The target was an HTH araC/xylS-type domain-containing protein from Gammaproteobacteria.

Target sequence: MNQYDTILALLGWIESNLTKRLTIERVSDKSGYTKFHLQRMFKSVTGRSICAYIRGRQLSMAAMELRMTKRPIIDIAAAWHFDSQQSFTRAFKKQFGYTPARYRKSDDWELEGMEIPLYLVSVDVAACISK

Starting nanobody binder, numbered sequentially: QVQLVETGGGLVQTGGSLRLSCKASGRTSSIFLMGWFRQAPGKERDFVAKISSDDDSITYADSVKGRFTISRDNASNMVYLLMNNLKPEDTAVYYCAAQSPLYYGGIPSGIAKYWGQGTQVTVSS

Folding the sequences together gives this model.
Amino acid sequence: MNQYDTILALLGWIESNLTKRLTIERVSDKSGYTKFHLQRMFKSVTGRSICAYIRGRQLSMAAMELRMTKRPIIDIAAAWHFDSQQSFTRAFKKQFGYTPARYRKSDDWELEGMEIPLYLVSVDVAACISK
Amino acid sequence: QVQLVETGGGLVQTGGSLRLSCKASGRTSSIFLMGWFRQAPGKERDFVAKISSDDDSITYADSVKGRFTISRDNASNMVYLLMNNLKPEDTAVYYCAAQSPLYYGGIPSGIAKYWGQGTQVTVSS
């Protein structure tokens, strides 16, 4: 299996396991590659670090919960394995430009920051993302 | 997909009233938020009011609070905007809007945003 097919399979597995604590160790074990080799390969194919990708996807799922439910922000942060609401708020604001509370209440319907699963992207778009 | 059609716009005198209606059709069961926006000539689209589909939580823009009332009828997939004590500055094209989950391959991946065609409201002095 070539690097591209390996990373596509891994993206599918990551998506199915987003609710878990996904450390680089755990993803490395699943892939069968060392952490160093996996990180190089993932970035070569996708153009992104594996940890940044996982966090981006988790924060996007949290953003959907914020808009669609009234679940307390502290509970959303805990469900996505943030150590505190403060660390969740910082990471969320970096990706979406708004705190979780402001994002939930926003009257702006053109908000950005959603990141879609990469394995759903066409081969041409995936190639543009890598390198 | 979701289609939104506004009706009820028109010409009205200052101090008058109008009721706008918005009919949602298509995959309406996933809509979690509906609202009204307006756009005056040469200006950006402004928020007016929104209503949540699950608990009827309502938010108004400060400029319309106390004069406008948003409501909905789930059975008919209708959302209304009752506009009382209309002022010339309320003159705009009024748009119905909705949000639902956006799915790719059955996976929730974002928020879909739908807009109606707009209905003109003109308030004469």
């Amino acid at each position: 299996m070539n690097q591209y097919d390996t990373i596509l399979a891994l993206l599918g597995w990551i998506e199915s396991n987003l609710t878990k604590r996904l450390t680089i160790e755990r993803v490395s074990d699943k892939s069968g590659y060392t952490k160093f080799h996996l990180q190089r390969m993932f970035k070569s194919v996708t153009g992104r670090s594996i940890c940044a990708y996982i966090r981006g996807r988790q924060l996007s799922m949290a953003a959907m919960e914020l808009r669609m439910t009234k679940r307390p922000i502290i509970d959303i942060a805990a469900a996505w394995h943030f150590d505190s609401q403060q660390s969740f708020t910082r990471a969320f604001k970096k990706q979406f430009g708004y705190t979780p509370a402001r994002y939930r209440k926003s009257d702006d319907w053109e908000l950005e920051g959603m990141e879609i699963p990469l394995y759903l992207v066409s081969v041409d778009v995936a190639a543009c993302i890598s390198k | 997909q979701v289609q939104l059609v506004e009706t009820g716009g028109g010409l009205v005198q200052t101090g008058g009233s109008l009721r706008l209606s918005c009919k949602a059709s298509g995959r309406t069961s996933s809509i979690f938020l509906m609202g009204w926006f307006r756009q005056a000539p040469g200006k950006e689209r402004d928020f007016v009011a929104k209503i949540s589909s699950d608990d009827d939580s309502i938010t108004y823009a400060d400029s319309v609070k106390g004069r406008f009332t948003i409501s909905r009828d789930n059975a008919s997939n209708m959302v209304y905007l009752l506009m009382n004590n209309l002022k010339p500055e309320d003159t705009a094209v009024y748009y119905c809007a909705a949000q639902s989950p956006l799915y790719y391959g059955g996976i929730p991946s974002g928020i879909a945003k739908y807009w109606g065609q707009g209905t003109q409201v003109t308030v004469s002095s």

All structures and binding effects described here were computed, not measured.

## Candidate 1

Valine went in place of Gln99 and phenylalanine in place of Lys113, both in the binder's CDR3. Both original residues lay against target Trp109; the glutamine also hydrogen-bonded to target Arg67, and the lysine to the backbone of target Trp109 and Leu111. The pair was expected to lower affinity greatly relative to the starting design, the first baseline. No reliable pose emerged, leaving the responsible change unknown.

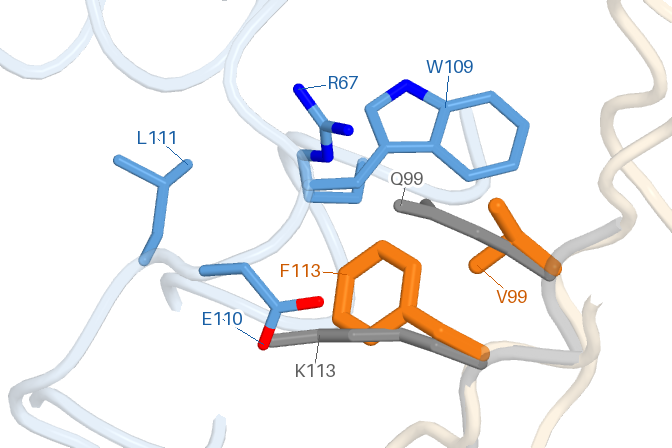
Valine 99 and phenylalanine 113, overlaid on the baseline pose near target Arg67 and Trp109, with old side chains gray, new ones orange and target residues blue. Here and below, any dashes link polar atoms that lie close in one sampled model; the discussion ignores those that don't recur across predictions.

## Candidate 2

Glycine replaced Phe32 (CDR1), glutamate Asp55 (CDR2) and leucine Pro101 (CDR3). Phe32 had rested on target Arg67 and Met68, Asp55 had paired with target Lys70, and Pro101 had touched target Met68. In the prediction, these changes seemed to hurt binding badly. The binder found no dependable placement, perhaps because both its contacts with target Met68 were disturbed.

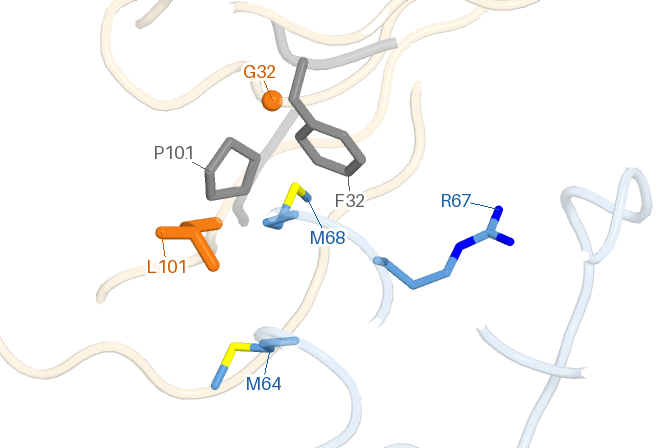
Glycine 32 and leucine 101 near target Met64, Arg67 and Met68.

## Candidate 3

Serine alone went in place of Lys113, which had bonded to the target backbone at Trp109 and Leu111. This variant probably bound far more strongly, by prediction, and became the baseline. Serine kept the bond to Trp109, although binder Lys50 lost two bonds to the target backbone. A small polar residue may have fitted this target loop better than a long charged one.

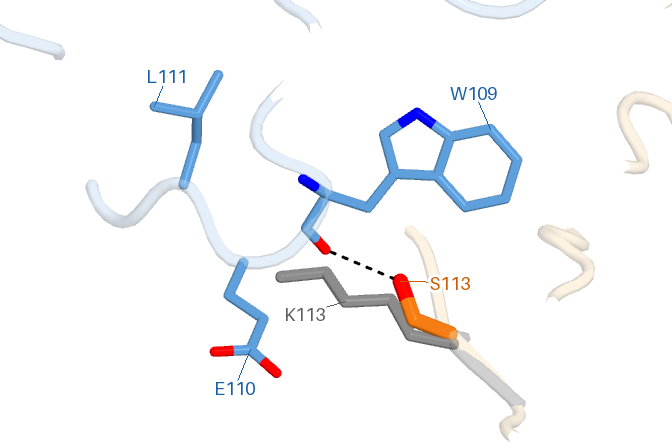
Serine 113 beside target Trp109, Glu110 and Leu111.

## Candidate 4

Leucine replaced Gln99, a partner of target Arg67 and Trp109, and serine replaced Ala112, which had no lasting contact. The variant was predicted to be affinity-enhancing and became the baseline. Leu99 lay against Trp109, a plausible match of nonpolar surfaces, while Ser112 grazed target Leu111. The pose shifted: binder Ile111 and Ser113 reached Leu111, the backbone of binder Ser109 bonded to target Arg57, and binder Ser57 lost its bond to target Lys70. Neither change could be credited alone.

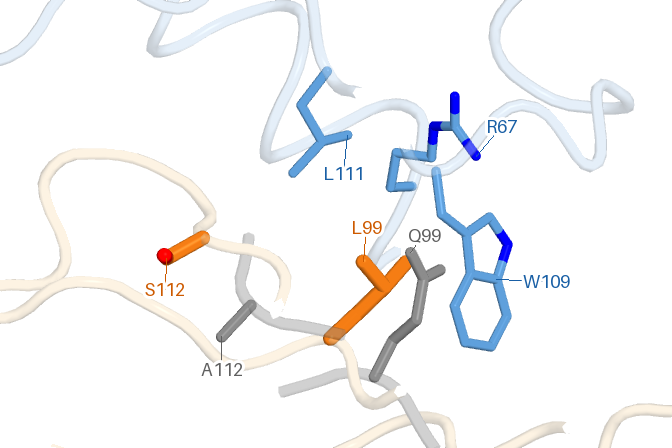
Leucine 99 and serine 112 with target Arg67, Trp109 and Leu111.

## Candidate 5

Methionine replaced Lys50 in CDR2, which had a salt bridge to target Asp107 and touched Trp109. Lysines replaced CDR3's Ser109, next to target Arg57 and Pro117, and Gly110, which skimmed target Met61, Met64 and Met114. Given these changes, predicted binding dropped steeply, with no credible pose. Losing the salt bridge or placing positive charges by methionines and an arginine could have been responsible.

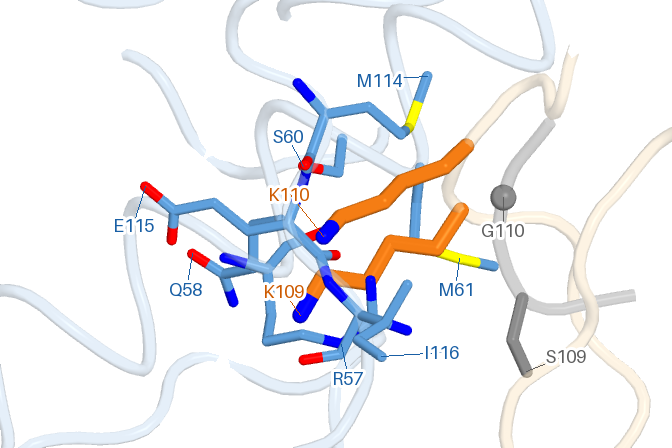
Lysines 109 and 110, overlaid on the baseline pose near target Arg57, Met61 and Met114.

## Candidate 6

Tyrosine in place of Pro101, the binder's contact with target Met68, was expected to lower affinity. The ring reached both Met64 and Met68, but binder Phe32 and Ile111 lost touch with target Arg67. Its bulk may have displaced useful neighbours.

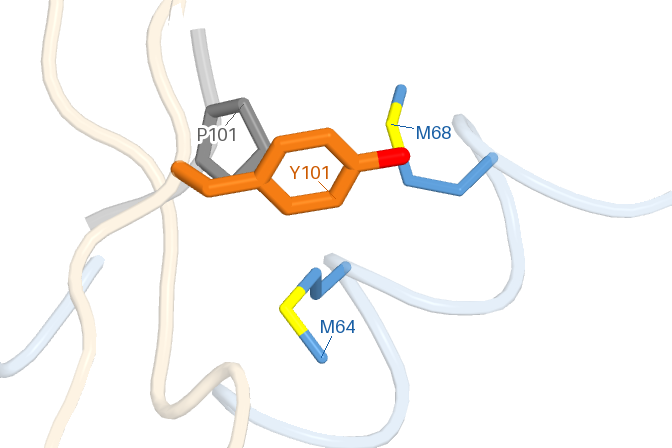
Tyrosine 101 against target Met64 and Met68.

## Candidate 7

Isoleucine went in place of CDR3's Tyr104, which had leaned on target Tyr119 and Leu120. The change seemed not to matter for predicted binding and was not kept. Isoleucine met target Pro117 and Leu120, suggesting that this patch did not require an aromatic ring.

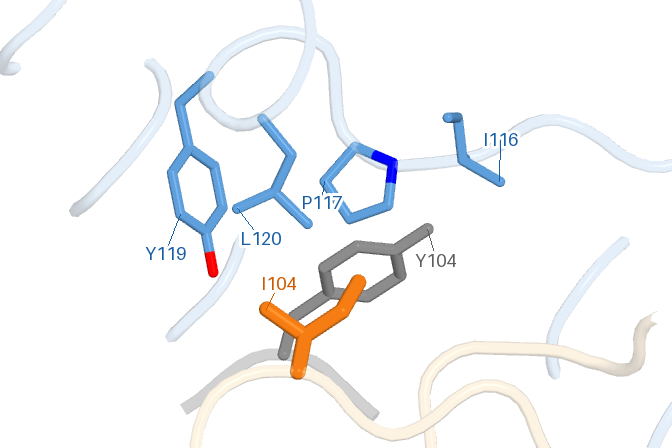
Isoleucine 104 near target Pro117, Tyr119 and Leu120.

## Candidate 8

Methionine replaced Ser109, by target Arg57 and Pro117, and valine replaced Ser113, which bonded to the target's Trp109 backbone and touched Leu111. By prediction, this variant probably bound about as strongly, so the baseline stood. In a shifted pose, Met109 covered target Ile116, Pro117 and Leu120, and Val113 touched Trp109 without a hydrogen bond. Binder Arg45 lost its salt bridge to target Glu110. Gains and losses may have cancelled.

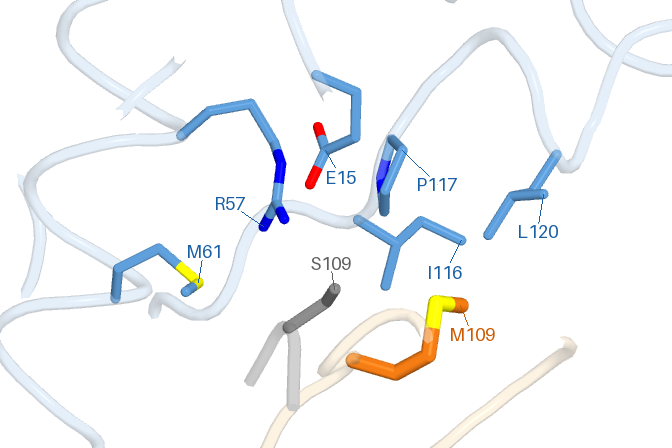
Methionine 109 near target Arg57, Ile116, Pro117 and Leu120.

## Candidate 9

Methionine replaced Lys50, lysine Pro108 and isoleucine Ser109. Their main target partners had been Asp107, Met64, and Arg57 with Pro117, respectively. The variant was predicted to be strongly affinity-lowering and had no trustworthy pose. As in candidate 5, it removed a salt bridge and brought charge toward the target's methionines, either a possible cause.

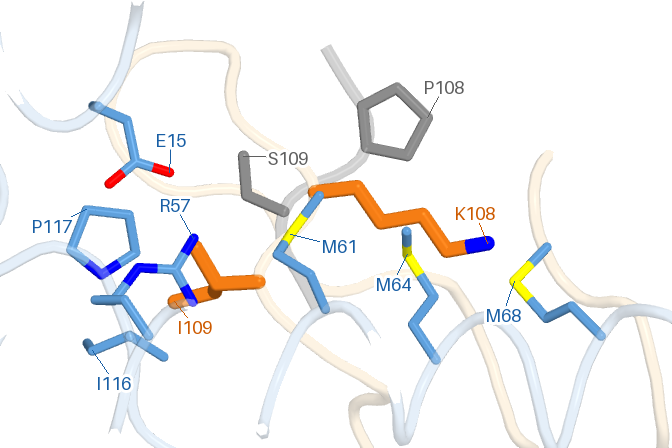
Lysine 108 and isoleucine 109, overlaid on the baseline pose near target Arg57, Met64 and Pro117.

## Candidate 10

Glutamine replaced CDR1's Leu33, threonine Lys50 and phenylalanine Pro101. The first two had flanked target Trp109, with Lys50 also bridging to Asp107, while the proline met target Met68. Modelled binding dropped. Gln33 and Thr50 still touched Trp109, but the salt bridge was gone. Phe101 reached target Met64 and Met68 while binder Phe32 lost Arg67, echoing candidate 6, though the cost could not be apportioned.

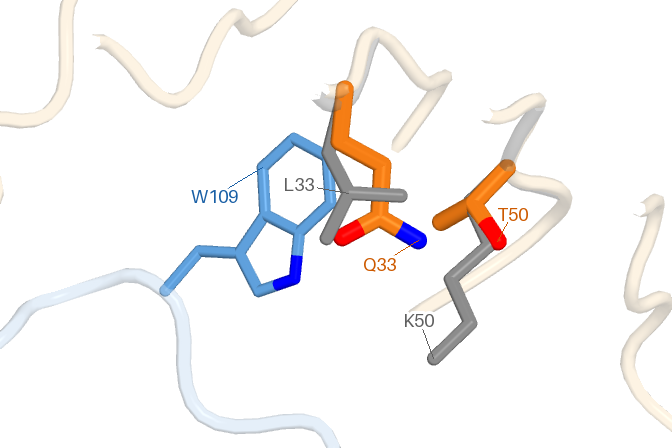
Glutamine 33 and threonine 50 around target Trp109, with the old binder overlaid on the new pose.

## Candidate 11

Methionine in place of Ser113, the binder's link to the backbone of target Trp109, was expected to lower affinity sharply. It lay against target Trp109 and Glu110 without that hydrogen bond. Binder Trp115 lost Trp109, binder Ile111 lost target Leu111, and the bond to target Arg57 disappeared. The longer side chain seemingly unsettled the surrounding fit.

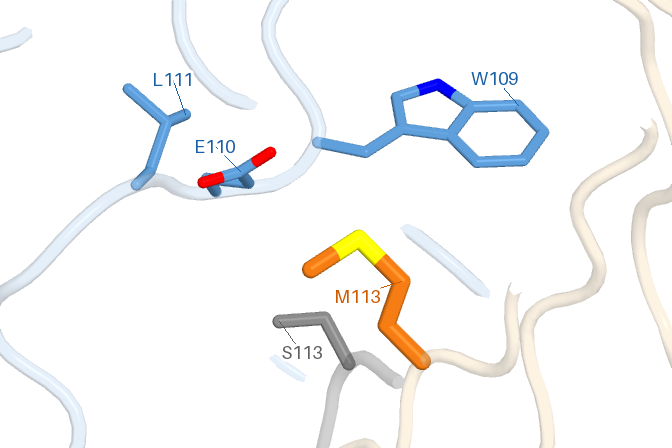
Methionine 113 beside target Trp109, Glu110 and Leu111.

## Candidate 12

Serines replaced Leu99 and Pro108, which had rested on target Trp109 and Met64, and tryptophan replaced Tyr104, by target Tyr119 and Leu120. Together they seemed to hurt computed binding severely. No convincing pose formed, possibly because two nonpolar contacts became small and polar.

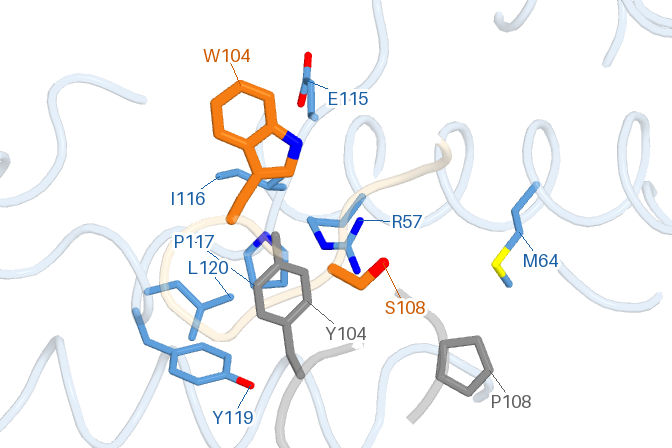
Tryptophan 104 and serine 108, overlaid on the baseline pose near target Met64, Tyr119 and Leu120.

## Candidate 13

Serines replaced Lys50 and CDR3's Ala97, and tyrosine replaced Ser113. All three originals had contacted target Trp109, and Lys50 also Asp107. The variant probably bound far less strongly, according to the prediction. Its placement was uncertain, but crowding at binder position 113 and the missing salt bridge were plausible causes.

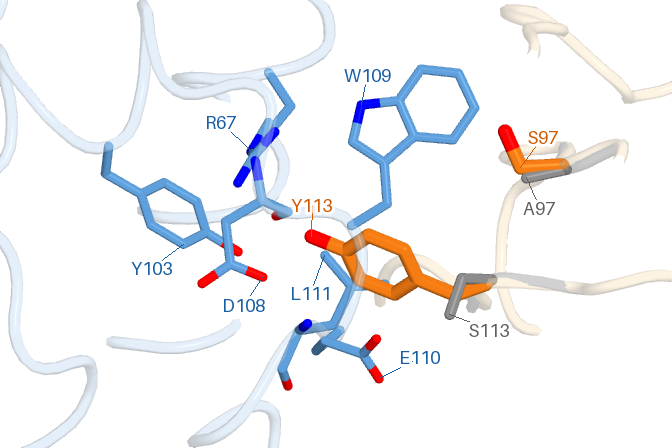
Serine 97 and tyrosine 113, overlaid on the baseline pose near target Trp109, Glu110 and Leu111.

## Candidate 14

Methionine went in place of CDR1's Gly35, which had only brushed target Trp109. The variant was predicted to be strongly affinity-lowering, and no reliable pose was found. Having no side chain, glycine had probably left room for the target's indole ring.

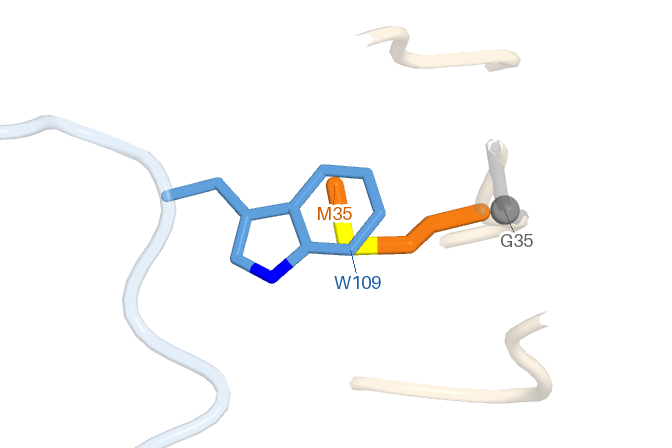
Methionine 35, overlaid on the baseline pose beside target Trp109.

## Candidate 15

Valine replaced CDR3's Ile111, nestled among target Met64, Arg67, Met68 and Leu111, and threonine replaced Ser113, bonded to target Trp109. Predicted binding fell steeply, without a dependable pose. Each change amounted to one carbon, suggesting a close fit at one or both sites.

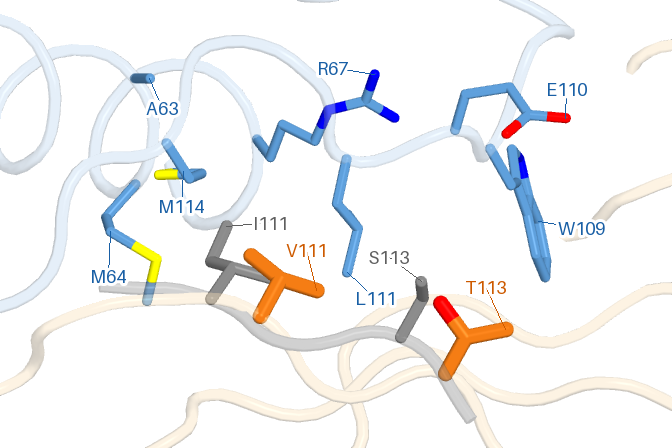
Valine 111 and threonine 113 near target Met64, Arg67, Trp109 and Leu111.

## Candidate 16

Proline in place of Tyr104, the binder's contact with target Tyr119 and Leu120, was expected to leave affinity about intact and was not adopted. Proline touched only Leu120, so the Tyr119 contact again appeared dispensable.

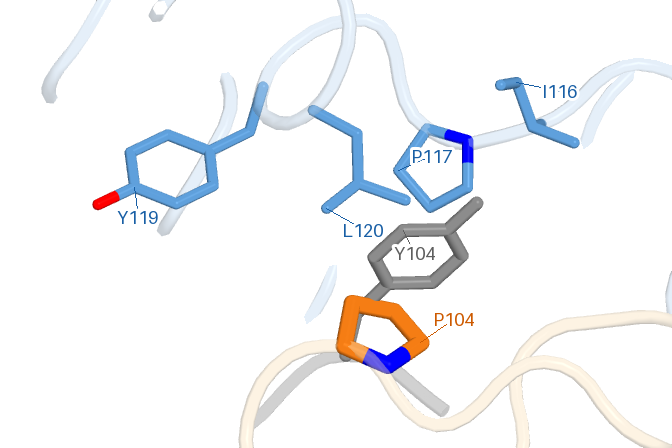
Proline 104 near target Tyr119 and Leu120.

## Candidate 17

Leucine went in place of Ser113, which had bonded to target Trp109 and touched Leu111. The change seemed to hurt modelled binding. Leucine met target Trp109 and Glu110 but made no hydrogen bond; binder Arg45 lost its bridge to Glu110, and binder Trp115 left Trp109. As with methionine, bulk apparently came at the neighbours' expense.

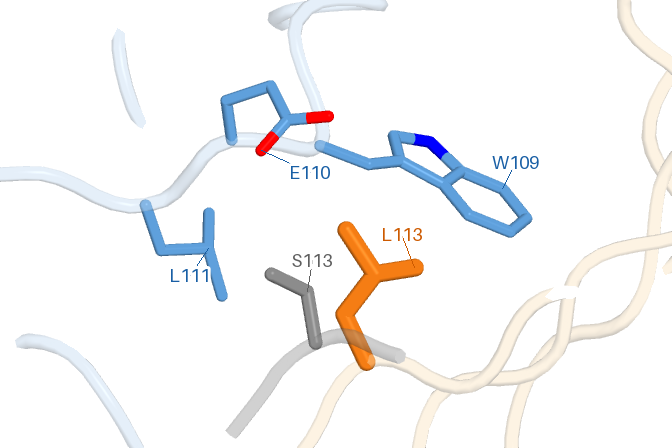
Leucine 113 beside target Trp109, Glu110 and Leu111.

## Candidate 18

Isoleucine replaced Tyr104, by target Tyr119 and Leu120; serine replaced Ile107, which had no persistent contact; and valine replaced Ser109, by target Arg57 and Pro117. By prediction, the variant probably bound more strongly, and it became the baseline. Ile104 touched Leu120, Ser107 stayed free, and Val109 kept both the backbone bond to Arg57 and the Pro117 contact. These contacts did not explain the gain. Since Ile104 alone had been neutral, at least one other change presumably contributed.

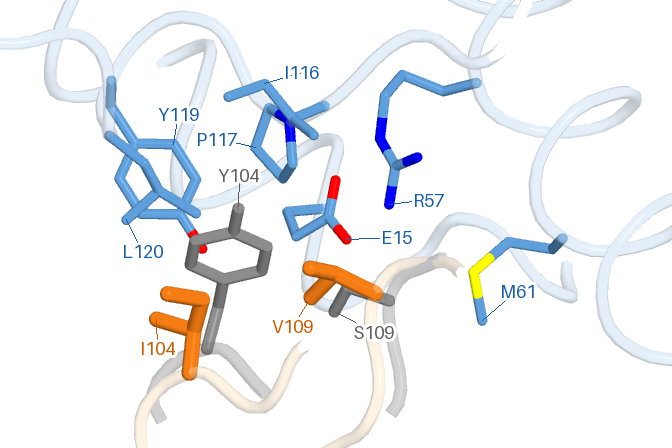
Isoleucine 104 and valine 109 near target Arg57, Pro117 and Leu120.

## What the predictions favored

Candidate 18 was the best design, predicted with a confident interface to bind far better than the start. It carried Leu99, Ile104, Ser107, Val109, Ser112 and Ser113.

Final sequence: QVQLVETGGGLVQTGGSLRLSCKASGRTSSIFLMGWFRQAPGKERDFVAKISSDDDSITYADSVKGRFTISRDNASNMVYLLMNNLKPEDTAVYYCAALSPLYIGGSPVGISSYWGQGTQVTVSS

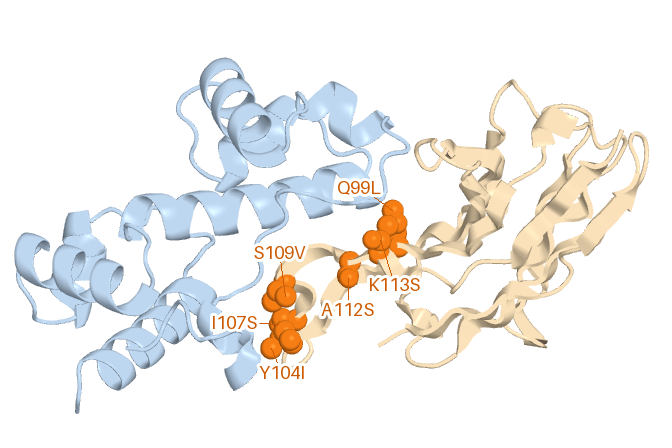
The final complex, with the target pale blue, the binder pale orange and changed side chains as orange spheres.

The predictions favored a largely nonpolar enclosure for target Trp109, built from binder Leu33, Phe37, Ala97, Leu99 and Trp115, with glycine at 35 leaving space. Serine suited binder position 113, where it bonded to the target backbone. Beside this enclosure, binder Lys50 and Arg45 paired with target Asp107 and Glu110. Every candidate lacking Lys50 fared worse, though each carried other changes.

The helical target surface of Met64, Arg67 and Met68 was served by nonpolar binder residues: Phe32, Pro101, Pro108 and especially the widely engaged Ile111. Toward target Pro117 and Leu120 the requirements loosened. Binder position 104 accepted tyrosine, isoleucine or proline, and position 109 reached target Arg57 through its backbone with either serine or valine.

The predictions argued against bulk at binder positions 35 and 113 and an aromatic ring at 101. Less certainly, they also disfavored shortening Ile111 or placing lysines at binder positions 108 to 110.